Scientist: What is the target?

Colleague: A C2H2-type domain-containing protein from Methanosarcina, possibly just one domain of it. The site consists mostly of strands, with a little loop and helix.

Scientist: The target sequence is: MFIKAHCPVCGTDVYHNIRLHALEHLHFEGEKEVCRYTVESIEVADTLTEEELVRNVLQGLERIIHDGIEVKVLAGILKENYGITGICCRELIERIQLELDMYCPDRKRLYFVDPEEPGEKESFC

The starting design, a 64-residue minibinder, is: GSLIEIVTVKLSRSGKDRIIRVLRSALSSDSVSSRKLRRILRFIVRALQASKGDDVVEAEEEVQ

Modelled complex:
Amino acid sequence: MFIKAHCPVCGTDVYHNIRLHALEHLHFEGEKEVCRYTVESIEVADTLTEEELVRNVLQGLERIIHDGIEVKVLAGILKENYGITGICCRELIERIQLELDMYCPDRKRLYFVDPEEPGEKESFC
Amino acid sequence: GSLIEIVTVKLSRSGKDRIIRVLRSALSSDSVSSRKLRRILRFIVRALQASKGDDVVEAEEEVQ
């Protein structure tokens, strides 16, 4: 999972890919349910700048974003593939929107605005 | 019902100081919004700081 952190040395934000391997064991001790978490390992696999993370995400979206993308679908990809949710997810969606020159007029779907769309054949019907 | 959560941390020698720095930095920001995950990460930091080398650290925390 990617966790955003502030680098105290350079003052920029970075994303750490933290790999946490844990076992969850559920059992009852009398009437009480006991959940035991055993953390087997934790490591920092990668550390990416926001630019590097965005480039990685855009590479994964290459085949599905040509006609735009629903915000919920993009948020789902960030959650499932990167473990990014909440405020960080919204900030990354805004960054991707700017990077690709897209806009969100209805708060539901990102659309391309540039002339790479097939000219003015886009009808409002 | 009640839920009791117990966190046990098994550690290796390498990467301890790096992991402590990274987790502290992450915990000082709002990027970890889950209260449960924040508690587990904070517990790992405390366990790593209390550890002398590559020892397995076991600690329990009850949550109702």

How do they meet?

Colleague: The binder's first strand pairs with the target strand around Cys35 to Val39, and its helices cover target residues such as Ile3, Ile18 and Ile42. Every structure and binding outcome here comes from computation, not experiment.

Scientist: Take Ile4Lys/Ile19Tyr/Lys36Arg in the binder. Ile4 pairs with the target strand and touches Lys32 and Val34, Ile19 rests on target Ile42, and Lys36 hydrogen-bonds to target Tyr37.

Colleague: Predicted affinity falls, and the mutant has no reliable placement. Adding charge and bulk at hydrophobic contacts may hurt, but the replacements cannot be separated.

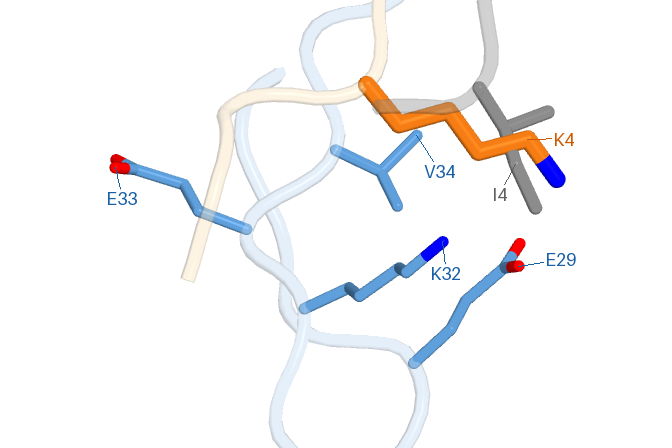
Ile4Lys near target Lys32, Glu33 and Val34, with the old side chain gray, the new one orange and target residues blue. Only one of the repeated predictions is pictured each time, with dashes for its possible hydrogen bonds; the description keeps to bonds found in a majority of the models.

Scientist: What about Ile6Leu/Leu23Met/Ser31Trp? Ile6 pairs with target Cys35 and Tyr37, Leu23 contacts target Ile42, and Ser31 hydrogen-bonds to the backbone of target Lys4.

Colleague: Predicted affinity falls, with the docking uncertain. Tryptophan may be too bulky to take over serine's bond, and leucine generally favors strands less than isoleucine does.

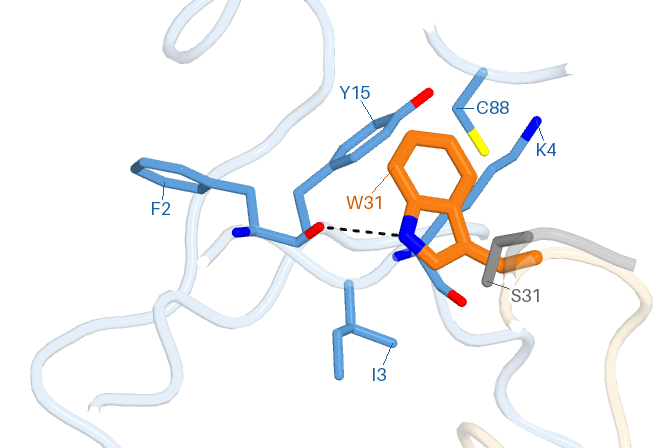
Ser31Trp near target Ile3, Lys4 and Cys88.

Scientist: And Glu5Asp/Lys10Ile/Leu41Ile? On the target, Glu5 touches Tyr37, Lys10 contacts Thr38 and pairs with Val39, and Leu41 grazes Ile3 and Ile42.

Colleague: There is a large fall in predicted affinity and no dependable structure. Aspartate's poor fit to strands is one possible cause.

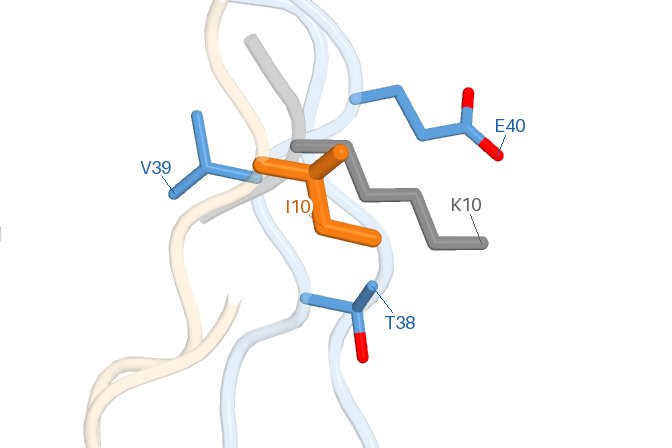
Lys10Ile beside target Thr38, Val39 and Glu40.

Scientist: Consider Ile4Leu/Leu23Met/Ala26Met, whose original side chains meet target Lys32 and Val34, Ile42, and Ile3, respectively.

Colleague: Predicted affinity falls steeply, leaving the binder's position unresolved. All three stay hydrophobic, so shape probably matters too.

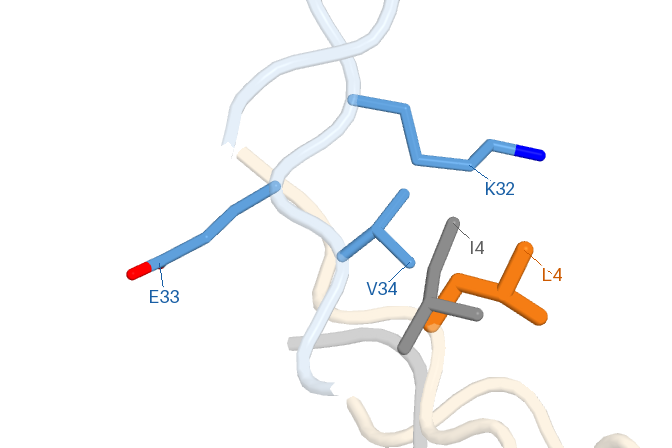
Ile4Leu beside target Lys32, Glu33 and Val34.

Scientist: What does Glu5Leu do alone? The glutamate lies against target Tyr37.

Colleague: Predicted affinity rises, making this the working design. Leucine keeps that contact and plausibly suits the aromatic ring better than a charged group does. The strand pairing shifts, with binder Ser2 now bonding to target Cys35 and binder Ile4 to Tyr37, while binder Lys36 leaves that tyrosine.

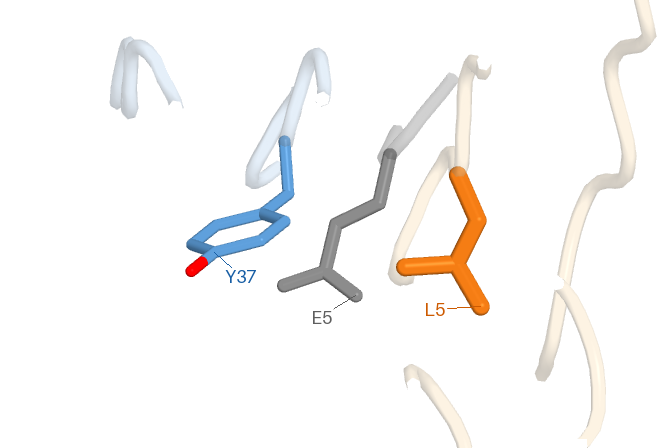
Glu5Leu at target Tyr37, with the old binder laid onto the new pose.

Scientist: From there, take Gly1Ala/Ile19Thr/Leu23Lys. On the target, Gly1 brushes Glu33, Ile19 sits on Ile42, and Leu23 skims Ile18 and Ile42.

Colleague: Predicted affinity falls sharply, and no convincing complex forms. Two polar side chains facing a hydrophobic patch are a likely burden.

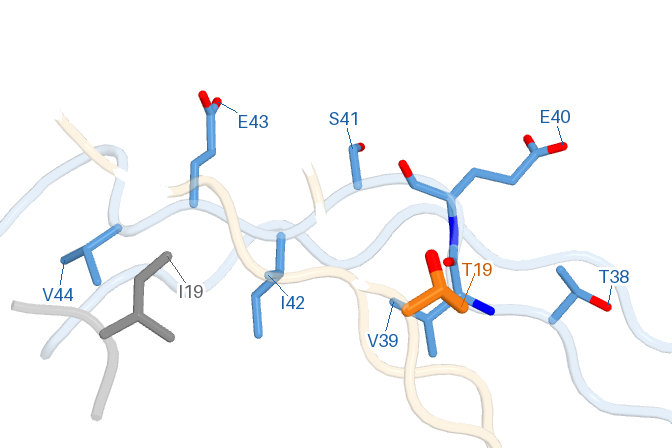
Ile19Thr near target Ser41, Ile42 and Val44, with the mutant laid onto the earlier design's pose.

Scientist: And Val22Gly? That valine nestles against target His16, Ile18 and Val44.

Colleague: This one replacement makes predicted affinity fall a long way, with no trustworthy placement. Glycine removes the side chain and tends to destabilize helices, and either effect could contribute.

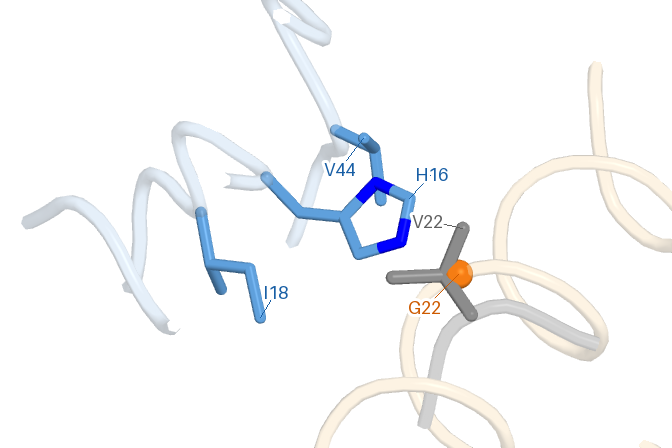
Val22Gly among target His16, Ile18 and Val44.

Scientist: How about Leu5Glu/Val7Ile/Val22Ile? Leu5 covers target Tyr37, Val7 hardly reaches target Val39, and Val22 has the contacts just described.

Colleague: Predicted affinity rises, and all three carry forward. The pose shifts: Ile7 now presses on target Val39, Ile22 keeps His16, and the restored Glu5 only grazes Cys35 and Tyr37. Since leucine helped at position 5 before, the larger isoleucines probably supply the gain, though neither is isolated.

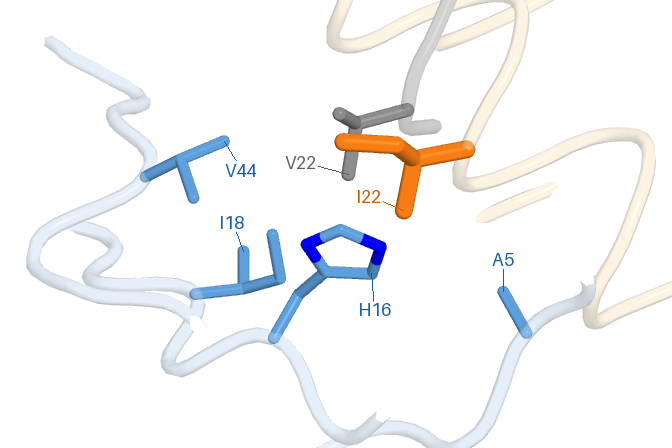
Val22Ile among target Ala5, His16, Ile18 and Val44.

Scientist: What of Leu3Phe/Ile7Val/Glu58Arg? Leu3 touches target Glu33, Ile7 touches target Val39, and Glu58 has no stable partner on the target.

Colleague: Predicted affinity falls heavily. Phe3 finds target Val34, Arg58 finds no lasting partner, and Val7 largely loses Val39. Binder Ser2 also loses its backbone bond to target Glu33, so weaker strand contacts may be responsible.

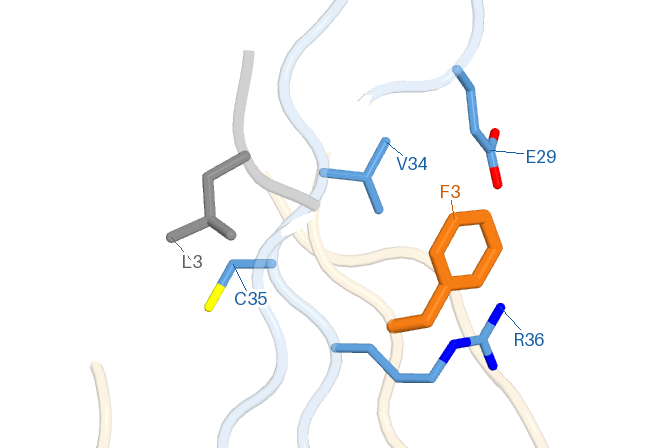
Leu3Phe near target Val34, Cys35 and Arg36, with the old binder laid onto the new pose.

Scientist: Then Ile7Phe/Ile19Tyr/Ala26Gln? On the target, Ile7 meets Val39, Ile19 spans Ile42 to Val44, and Ala26 lightly touches Ile3 to Ala5.

Colleague: A steep fall in predicted affinity follows, with the arrangement uncertain. Every side chain grows, which suggests crowding.

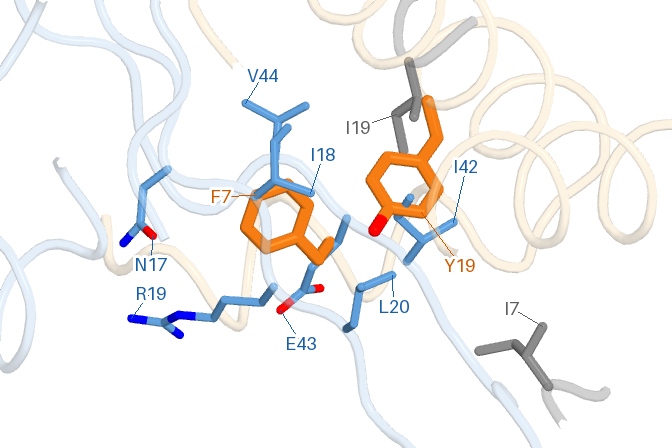
Ile19Tyr and Ile7Phe near target Ile18, Leu20 and Ile42, with the mutant laid onto the earlier design's pose.

Scientist: What about Glu58Arg by itself, at that position without a stable target contact?

Colleague: Predicted affinity falls sharply. Arginine makes no steady contact either. Elsewhere, binder Ser2 loses target Glu33 and binder Ile6 loses Val34, while the helices gain some packing. The contacts don't explain so large an effect.

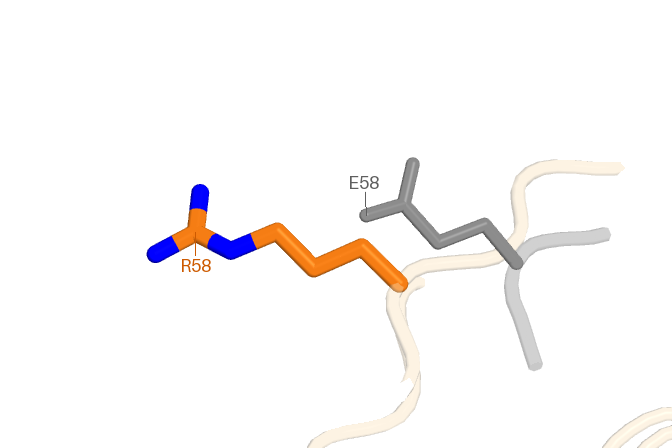
Glu58Arg, with no target residue close enough to draw.

Scientist: And Lys16Glu/Ile22Ala/Ile44Val? Lys16 leans on target Ile42, Ile22 on target His16, and Ile44 just reaches target Leu20 and Ile42.

Colleague: Predicted affinity falls by a wide margin. Glu16 loses touch with the target, although Ala22 retains His16 and binder Val44 contacts target Val39 and Ile42. Binder Ile7 also comes off Val39. Shorter side chains may fill the interface less well.

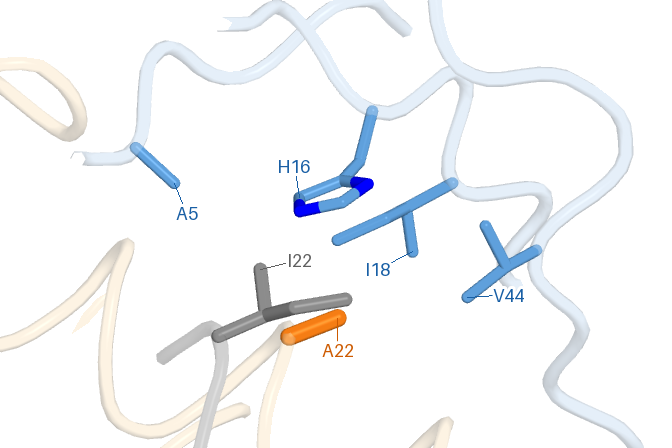
Ile22Ala among target Ala5, His16, Ile18 and Val44.

Scientist: Consider Leu3Phe/Glu5Leu/Glu58Arg. Leu3 touches target Glu33, Glu5 grazes target Cys35 and Tyr37, and Glu58 stays clear.

Colleague: Predicted affinity rises, and this becomes the working design. Phe3 settles on target Cys35 and Tyr37, Leu5 joins it on the tyrosine, and binder Ser2 again pairs with Cys35. Arg58 still has no steady partner and hurt on its own, so hydrophobic cover of Tyr37 is the likelier benefit. Phe3 appeared earlier in a mutant that fared poorly, with Glu5 and Val7, so its setting seems to matter.

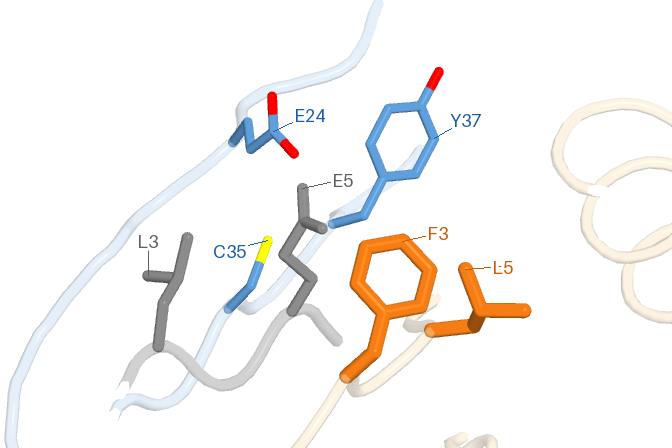
Leu3Phe and Glu5Leu near target Glu24, Cys35 and Tyr37, with the old binder laid onto the new pose.

Scientist: What happens with Ile7Tyr/Thr8Lys/Ser31Gln? Ile7 rests on target Val39, Thr8 pairs with its backbone, and Ser31 bonds to the backbone of target Lys4.

Colleague: Predicted affinity falls. Those contacts survive, and Tyr7 adds target Ile42 while Gln31 adds Thr85 and Cys88. But binder Ile22 loses target Val44, binder Ser25 trades its bond to His6 for Lys4, and binder Glu60 loses its salt bridge to Arg36. The extra bulk may displace better interactions.

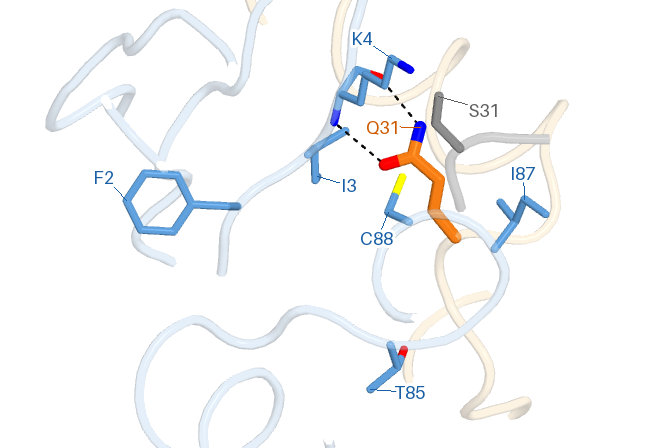
Ser31Gln near target Lys4, Thr85 and Cys88.

Scientist: And Arg18Leu/Ser33Thr/Leu41Val? On the target, Arg18 lies against Val44, Ser33 brushes Thr85 and Gly86, and Leu41 contacts Ile3.

Colleague: Here predicted affinity falls. Leu18 keeps target Val44 and Thr33 hydrogen-bonds to Thr85, but the shorter Val41 gives up Ile3. Binder Ser25 and Ser31 lose their bonds to the backbone of target His6 and Lys4. These losses perhaps outweigh the gains.

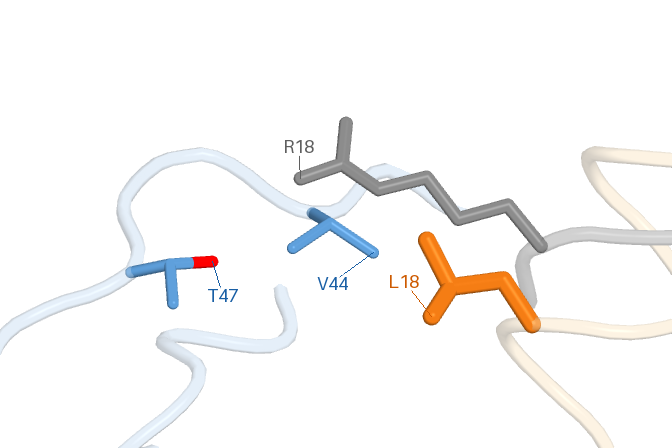
Arg18Leu beside target Val44 and Thr47.

Scientist: What about Ser31Glu alone, replacing the serine bonded to target Lys4's backbone?

Colleague: Predicted affinity falls. Glutamate forms a salt bridge with Lys4 and touches target Cys88, but it drops the backbone bond and approaches the like charge of target Glu91. Binder Asp30 also loses target Ile87. The salt bridge apparently cannot repay those costs.

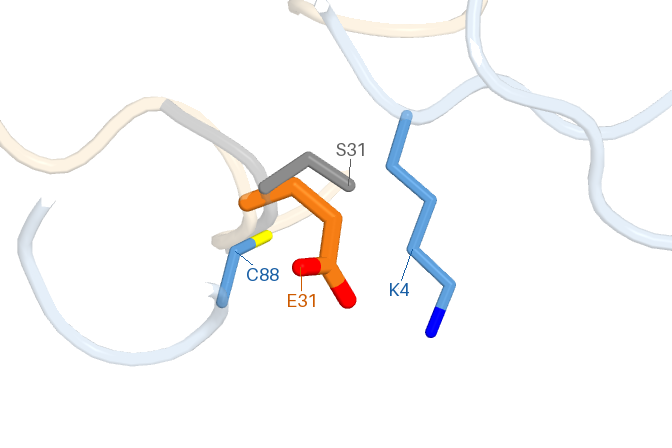
Ser31Glu beside target Lys4 and Cys88.

Scientist: And Val9Ile/Leu11Asp/Ile22Val? On the target, Val9 lies along Val39 to Ser41, Leu11 skims Ile42, and Ile22 meets His16, Ile18 and Val44.

Colleague: Predicted affinity falls greatly, with no credible docking. Valine worked at position 22 earlier, so a charge near target Ile42 or crowding at binder position 9 seems more suspect.

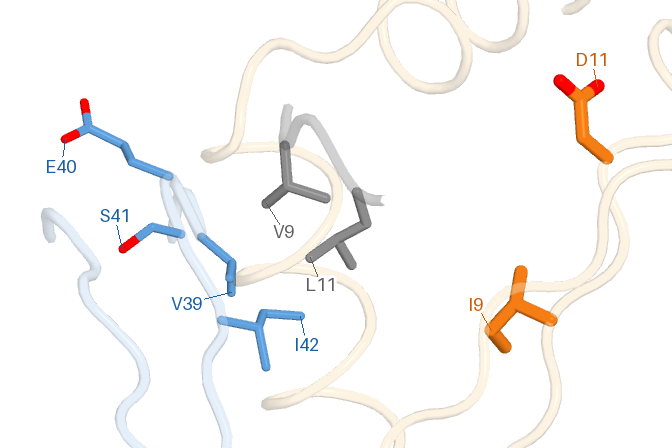
Val9Ile and Leu11Asp near target Val39 to Ile42, with the mutant laid onto the earlier design's pose.

Scientist: Which design is best overall?

Colleague: The one carrying Leu3Phe/Glu5Leu/Val7Ile/Val22Ile/Glu58Arg. Its predicted affinity is far above the start's, and its interface is modelled with confidence. Its sequence is: GSFILIITVKLSRSGKDRIIRILRSALSSDSVSSRKLRRILRFIVRALQASKGDDVVRAEEEVQ

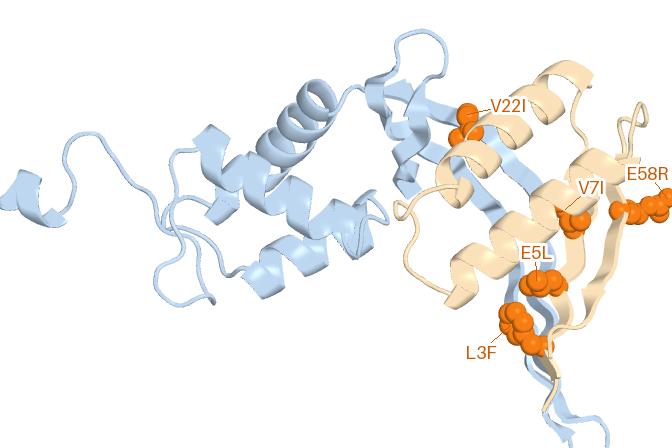
The whole final complex, with the target pale blue, the binder pale orange and side chains that differ from the start as orange spheres.

Scientist: So what does this target want from a binder?

Colleague: The predictions favor a strand whose residues 2, 4, 6 and 8 pair with the backbone of target Glu33 to Val39. Its side chains should be hydrophobic, with Phe3 and Leu5 over target Tyr37 and Ile7 on Val39. From the helices, they favor aliphatic packing: Ile19 and Ile44 on target Ile42, Leu41 on Ile3, and Ile22 against His16, Ile18 and Val44. Around the edge, the best design keeps small Ser25 and Ser31 bonded to the target backbone, with salt bridges from Lys36 to target Glu24 and from Glu60 to target Arg36.

They disfavor glycine at binder position 22 and glutamate at 31, and give no reason to copy Arg58 alone. Less certainly, since those replacements came in groups, they argue against aromatic rings at 7 and 19, bulk at 31, and polar residues facing target Ile42.